User: Which surface does this 64-residue minibinder cover on its target, a GHKL domain-containing protein from Bacteroidota?

Target: MDNTTPEYTMSEFFSKCYEKMHKGAILVAYKGEVNSNIIADALELIEYKLTQEAVETPVRKKLYNVMVECLQNLYHHVDTIPDAVQDSSFGAFIISKIDNGFYLSTGNMIEADKKSNLQGKIDKINSLSKEELKEFYKFVLNNQSFSDKGGGGLGLIDIAKKTGNKLNYEFIQYNDSYYFFILSVLVNGR

Starting binder: HPEYAYVVIEEGGRVVVYLLNEEGEVVVRVEVPSSVSVRELLRLVDEARREYEEHGRFVEWTVN

Structure prediction before any mutation:
Amino acid sequence: MDNTTPEYTMSEFFSKCYEKMHKGAILVAYKGEVNSNIIADALELIEYKLTQEAVETPVRKKLYNVMVECLQNLYHHVDTIPDAVQDSSFGAFIISKIDNGFYLSTGNMIEADKKSNLQGKIDKINSLSKEELKEFYKFVLNNQSFSDKGGGGLGLIDIAKKTGNKLNYEFIQYNDSYYFFILSVLVNGR
Amino acid sequence: HPEYAYVVIEEGGRVVVYLLNEEGEVVVRVEVPSSVSVRELLRLVDEARREYEEHGRFVEWTVN
Repeated sequence: MDNTTPEYTMSEFFSKCYEKMHKGAILVAYKGEVNSNIIADALELIEYKLTQEAVETPVRKKLYNVMVECLQNLYHHVDTIPDAVQDSSFGAFIISKIDNGFYLSTGNMIEADKKSNLQGKIDKINSLSKEELKEFYKFVLNNQSFSDKGGGGLGLIDIAKKTGNKLNYEFIQYNDSYYFFILSVLVNGR
Repeated sequence: HPEYAYVVIEEGGRVVVYLLNEEGEVVVRVEVPSSVSVRELLRLVDEARREYEEHGRFVEWTVN
């Protein structure tokens, strides 16, 4: 009796993941294909929504820059998924408004054998003080050979540096081969 | 103006925008081909939102 297969539809799984990806009031949520056109469209939608929220210009600029890095990181992850798993190649992002700023989350499938390496990179970045992170960013920038696909060494460092906050992450197992990777960060409102 | 959440789903060459009110209820649904620019999509969503606000009923538009 195959009782578990219908319960793991992509729709039900993403509904579970969606609950993990937001805090407070959702402003924009997206699920779908991720490519350079979608990134441009997402940034235009975000700018439109932030103007409606009367967000102060310095905060809007910071949020925009962080979102660019988040979306580029999302694209790199989606780009590394084999075409044979097409339903797993989509990405998601959510921007939520909270009392002291904005909560940004991205979500994508990641191969199970890449989980430990990605977790290790994020844990490394989170272990650094503000000054160490600035120095580490300069080091990686001057030594471009340290960047890799699927985790975006410079992209993750840049997100942490630009926000001044730790990178929150979660892996939700989809099956033996894939996890859904959620990356979340707080962008302070003032 | 009431604050609405924009929930956007892209699949199969189509884009759907849902507007949710503060209670989390879907009040507008606009579906267009992915070839429609985001600017035009937002214009359609704004028109649908105004229709919803004027009549108080769910608005669903589909553009081929």

Reply: It covers the target's strand from A25 to E33 and the neighbouring helix face from D41 to E53. The binder's first strand pairs with that strand through backbone hydrogen bonds, while its first helix lies against the target's helix. Every structure and binding outcome here is computed rather than measured.

User: Each round builds on the running best, initially the starting binder. In which direction does Y4->F + V7->I + V8->I push binding?

Reply: Downward, in the prediction, so the starting binder stays. The new residues keep the old contacts: position 4 with target K49, 7 with A29, and 8 with A29, Y30 and K31. Elsewhere, binder Y6 and L42 lose their packing against target Y48, and binder V38 leaves target E44. Bulkier strand residues may disturb the fit, though no single change can be blamed.

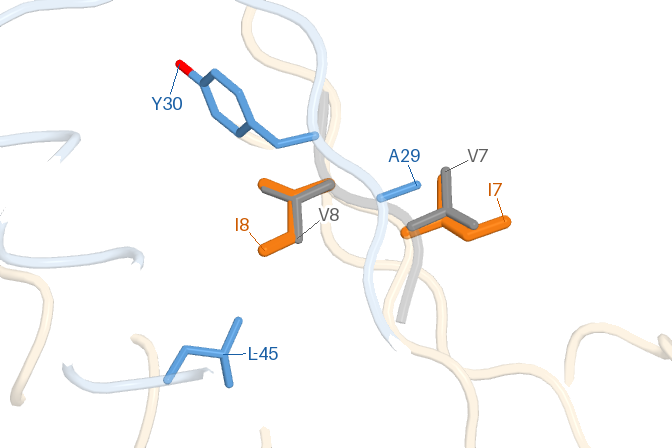
Binder V8->I and V7->I near target A29, Y30 and L45, with old side chains gray, new ones orange and target residues blue. Each close-up shows one of several predicted models, with close polar atoms joined by dashes; the text goes by what most predictions agree on, which may be fewer bonds.

User: Would V8->R + E10->K + D46->K strengthen the binder's grip?

Reply: No, the predicted grip is far weaker, and the changes are dropped. Binder V8 and E10 normally pair with the target strand and rest against its Y30, while binder D46 grazes target Y48. The variant cannot be placed reliably, so its contacts are unknown. A long, charged arginine may fit poorly in valine's small packing site.

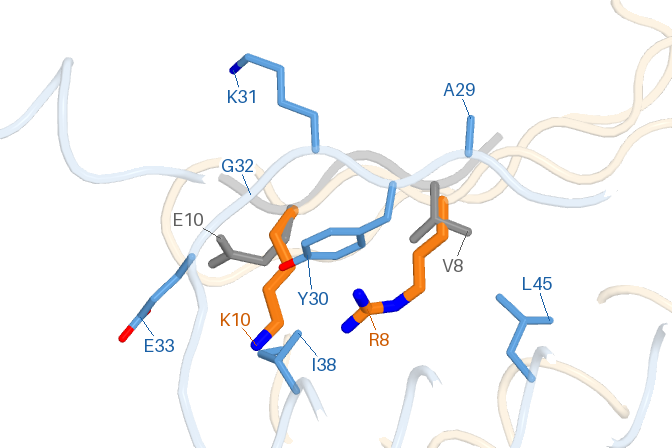
Binder V8->R and E10->K, laid onto the earlier pose, near target A29 to E33, I38 and L45.

User: I'm worried Y6->R + E10->R + L42->Y might wreck binding. Should I be?

Reply: Yes, binding is predicted to worsen greatly, so the running best stands. Beforehand, binder Y6 lies against target Y48 and K49, binder L42 against target L45 and Y48, and binder E10 against target Y30. No dependable arrangement emerges afterward. Charge and bulk in a largely nonpolar patch are plausible causes.

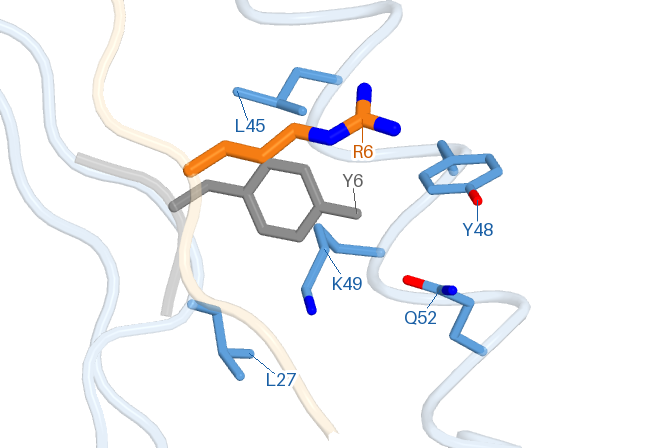
Binder Y6->R near target L27, L45, Y48, K49 and Q52.

User: What does Y6->M do to the strength of the complex?

Reply: It strengthens the modelled complex greatly and becomes the running best. Methionine keeps tyrosine's backbone bonds to target L27 and A29 and its packing with Y48 and K49, and also reaches target V28 and L45. Binder V8 and V38 now meet target L45 too, and binder L42 meets target E44. A flexible, nonpolar chain probably fits between the target's strand and helix better than a rigid ring, letting its neighbours settle closer.

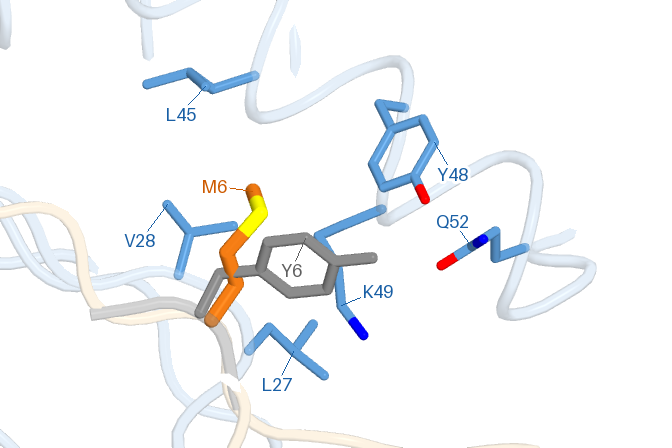
Binder Y6->M among target L27, V28, L45, Y48, K49 and Q52.

User: Does D46->W leave binding unchanged?

Reply: No, predicted binding falls sharply, so aspartate stays. In the running best, D46 on the binder's helix touches target Y48 and hydrogen-bonds to it. Tryptophan hardly meets that ring, the binder shifts, and its M6 loses packing with target V28, Y48 and K49. The large indole seems to dislodge the binder.

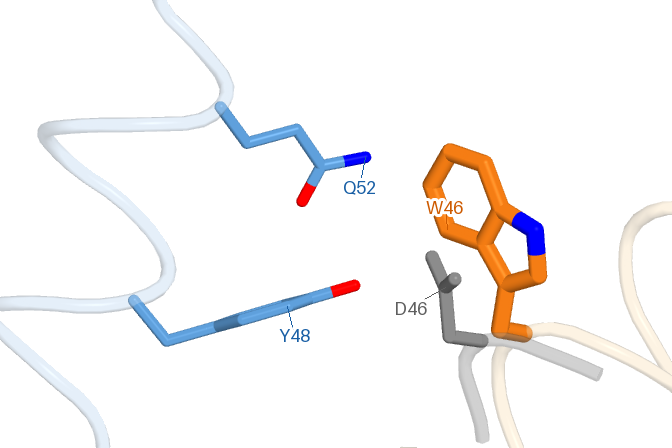
Binder D46->W beside target Y48 and Q52.

User: Which way does V38->A push binding?

Reply: Steeply downward, by the prediction, so valine is kept. From the binder's helix, V38 contacts target D41, E44 and L45, whereas alanine reaches only E44. Valine's branched side chain apparently fills space that a lone methyl group leaves empty.

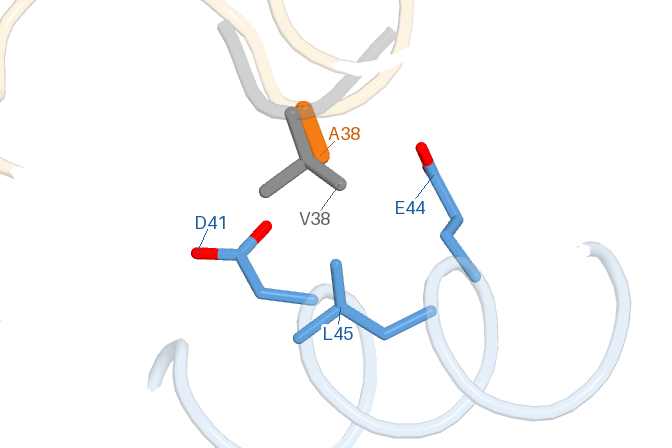
Binder V38->A facing target D41, E44 and L45.

User: Would E10->N tighten the binder's hold?

Reply: Yes, computed binding improves, making this the running best. Glutamate on the binder's strand puts a negative charge near target E33. Neutral asparagine keeps the packing with target Y30 and backbone pairing with K31, adds a hydrogen bond to Y30, and extends the pairing to E33. Binder E11 gains a salt bridge to target K31, although binder V7 loosens from target A29. Less repulsion and better hydrogen bonding probably both contribute.

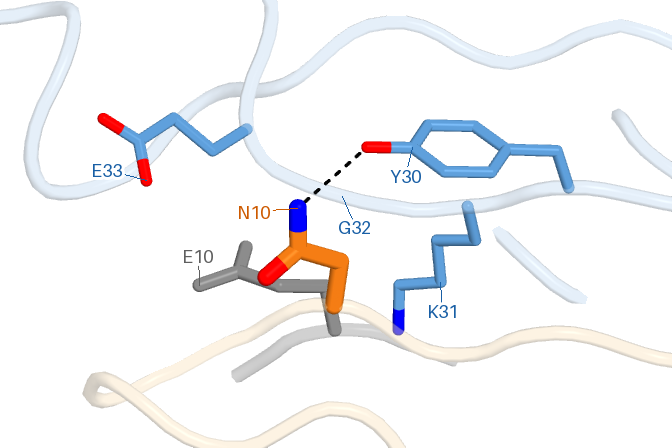
Binder E10->N alongside target Y30, K31, G32 and E33.

User: Should I worry that H1->P + A5->P + V38->A might wreck binding?

Reply: Yes, it is expected to be far worse, and none is carried forward. Binder position 1 goes from no lasting contact to brushing target E53. Proline at 5 gives up alanine's packing with target I26, and alanine at 38 loses target L45. V38->A is damaging alone and could explain this result. Proline generally suits strands poorly, but its share is unclear.

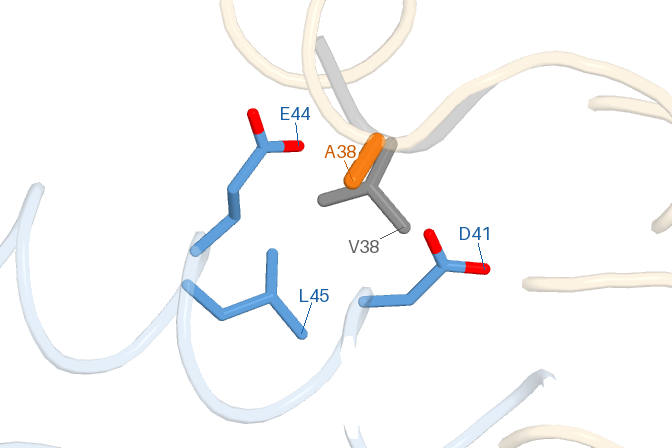
Binder V38->A near target D41, E44 and L45.

User: What does R49->F do to the complex's strength?

Reply: Nothing notable in the prediction, so arginine remains. R49 on the binder's helix only skims target Y48 and Q52, and phenylalanine finds no stable partner. The position seems peripheral.

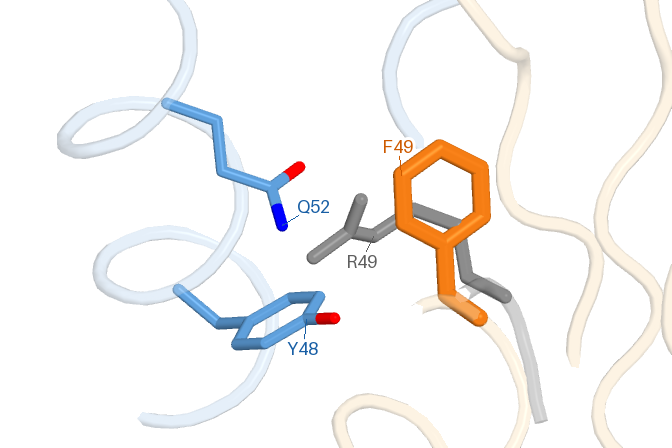
Binder R49->F near target Y48 and Q52.

User: Is binding unchanged by A5->S?

Reply: Yes, modelled binding is about the same, and alanine stays. Serine preserves this strand position's contact with target I26 and adds a hydrogen bond to its backbone. That bond may only repay the cost of taking the hydroxyl out of water.

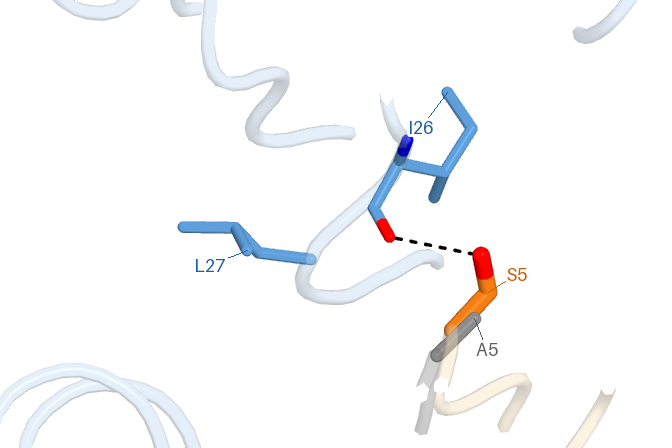
Binder A5->S beside target I26 and L27.

User: In which direction does E3->R + A5->S + N21->D move binding?

Reply: Nowhere much, according to the prediction, so the running best holds. Arginine in the binder's opening loop replaces a like-charge pairing with a salt bridge and packing against target E53. Serine again bonds to target I26, binder loop position 21 stays off the interface, and binder E11 picks up target S88. Exposed salt bridges often yield little because water competes, which may apply here.

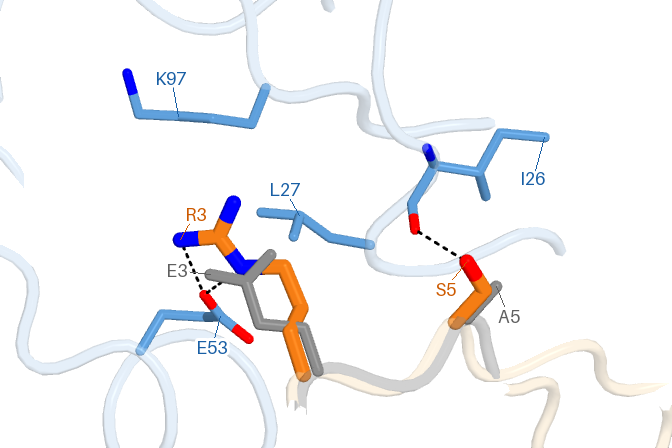
Binder A5->S and E3->R with target I26, L27, E53 and K97.

User: Would H1->D + E3->H + D46->E strengthen the grip?

Reply: No, predicted binding stays roughly where it is, and the set is left behind. Binder position 1 remains free, histidine at 3 hydrogen-bonds to target E53 in place of the charge clash, and the longer glutamate at 46 bonds to target Q52 as well as Y48. These extra polar contacts bring no evident net benefit.

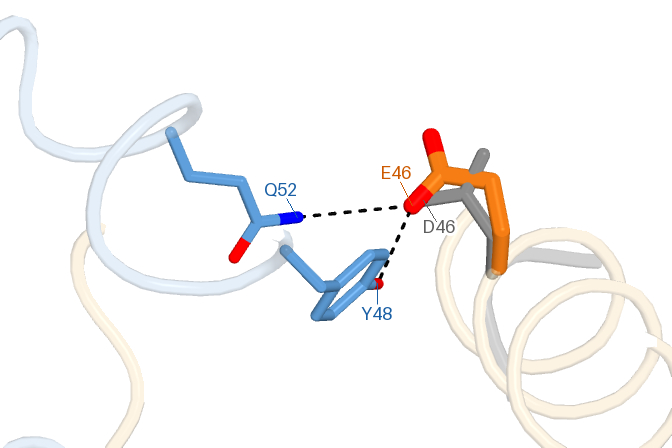
Binder D46->E facing target Y48 and Q52.

User: I'm worried about R39->Q + D46->E + R49->K. Could it ruin binding?

Reply: It seems to leave computed binding alone, and the running best is unchanged. Along the binder's helix, R39 bonds to target E44 through its backbone, while glutamine both hydrogen-bonds and packs there. Glutamate at 46 again adds target Q52, and lysine at 49, like arginine, only brushes target Y48 and Q52. These positions appear to tolerate polar swaps.

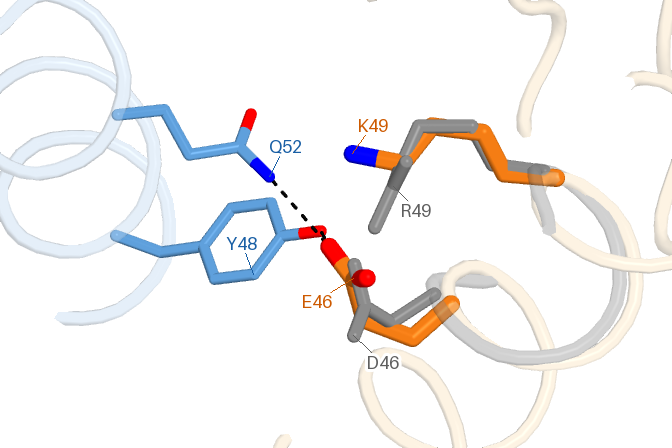
Binder D46->E and R49->K near target Y48 and Q52.

User: What does E3->A do to the strength of the complex?

Reply: Nothing notable is predicted, so it is not adopted. Alanine removes the binder's negative charge near target E53 and scarcely contacts that residue. This suggests the repulsion costs little at this loop position.

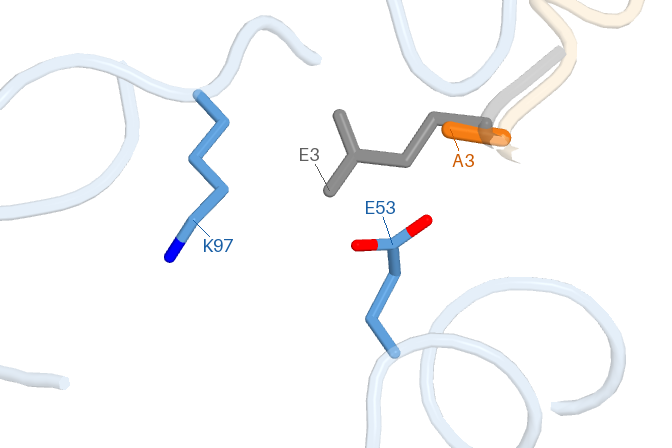
Binder E3->A near target E53 and K97.

User: Does R39->K leave binding as it is?

Reply: Yes, it is essentially level in the model, and arginine stays. Either binder residue bonds to target E44 through its backbone, a contact that exchanging positive side chains need not disturb.

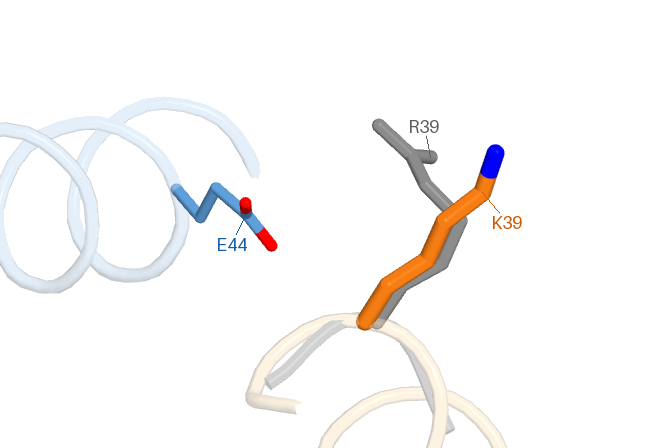
Binder R39->K beside target E44.

User: Which way does E3->F + V7->H + S35->T push binding?

Reply: Upward, in the prediction, and all three enter the running best. Phenylalanine replaces the repelling glutamate and nestles against target A25, L27 and E53. Histidine at 7 restores packing with target A29, while binder loop position 35 still has no lasting contact. Binder N10 also gains packing with target E33, and binder E11 with target F90. Since removing the charge at 3 does little alone, the ring's nonpolar contact is a plausible contributor, but these changes are not tested separately.

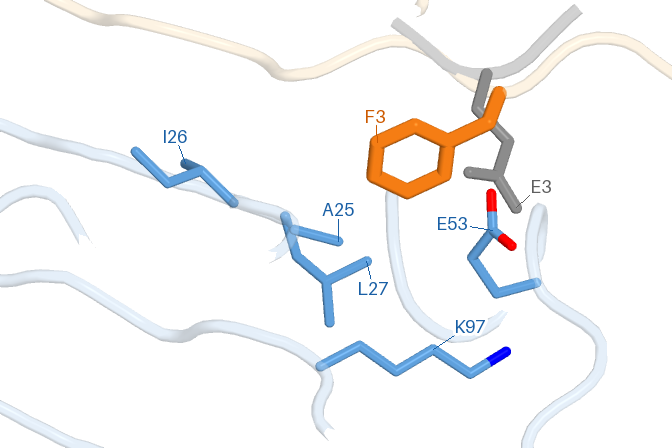
Binder E3->F with target A25, I26, L27, E53 and K97.

User: Would A5->F + E11->V + V38->K strengthen how the binder holds on?

Reply: No, the expected hold is far weaker, and the changes are discarded. In the running best, binder A5 rests on target I26, binder E11 engages target K31 and F90, and binder V38 meets target D41, E44 and L45. The variant's placement is too uncertain to read contacts. Phenylalanine may crowd the strand, valine cannot form the salt bridge, and lysine may fit poorly at 38 despite the nearby acids.

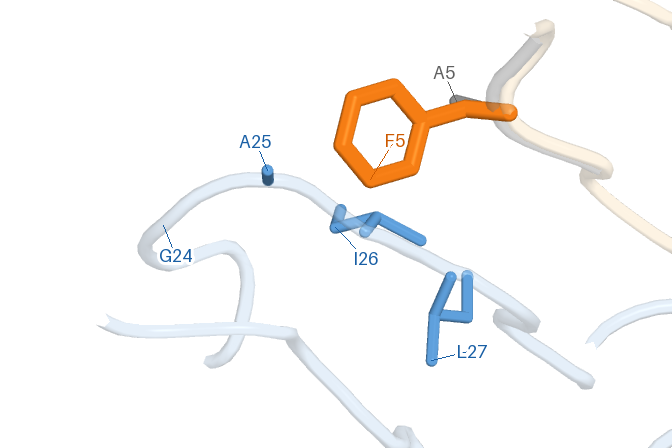
Binder A5->F, laid onto the earlier pose, near target G24, A25, I26 and L27.

User: Does D46->H leave binding unchanged?

Reply: Yes, predicted binding is about equal, so aspartate is retained. Histidine reproduces its hydrogen bond and packing with target Y48, suggesting that this contact matters more than a negative charge.

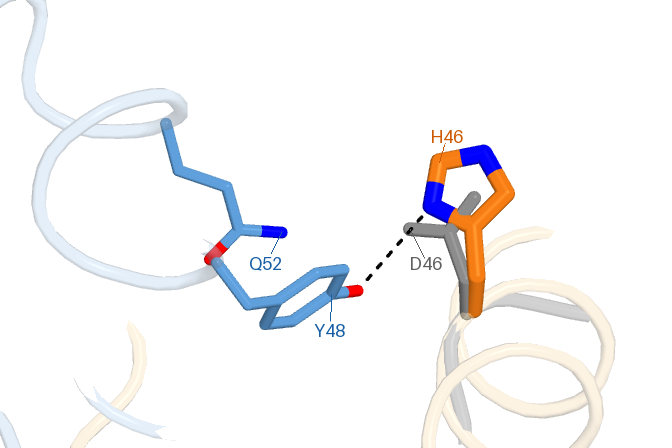
Binder D46->H beside target Y48 and Q52.

User: Which design is best overall?

Reply: The one carrying E3->F + Y6->M + V7->H + E10->N + S35->T. It is predicted to bind far better than the start, with a confidently modelled interface.

Final binder: HPFYAMHVINEGGRVVVYLLNEEGEVVVRVEVPSTVSVRELLRLVDEARREYEEHGRFVEWTVN

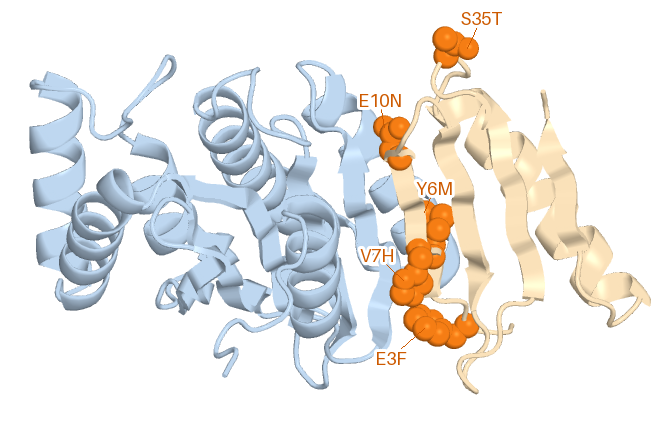
The whole final complex, with the target pale blue, the binder pale orange and side chains that differ from the start as orange spheres.

User: What does this target want from a binder?

Reply: The predictions favor a binder strand whose positions 6, 8 and 10 pair with the backbone of target L27, A29, K31 and E33. Position 6 does best with flexible, nonpolar methionine reaching between the target's strand and helix, and position 10 with neutral, hydrogen-bonding asparagine. The best design also keeps compact A5 and V8, and E11 facing target K31. Its F3 and H7 add packing, though their individual worth is unresolved.

On the binder's helix, the predictions favor valine at 38 and leucine at 42 against the patch around target L45, with a polar residue at 46 that can hydrogen-bond to target Y48. They argue against alanine at 38 and tryptophan at 46. Less certainly, because those changes come in groups, they disfavor positive charges at 6, 8, 10 or 38, extra bulk at 8 or 42, and proline or phenylalanine at 5. Added polar contacts around the rim do little for predicted binding compared with close packing and strand pairing.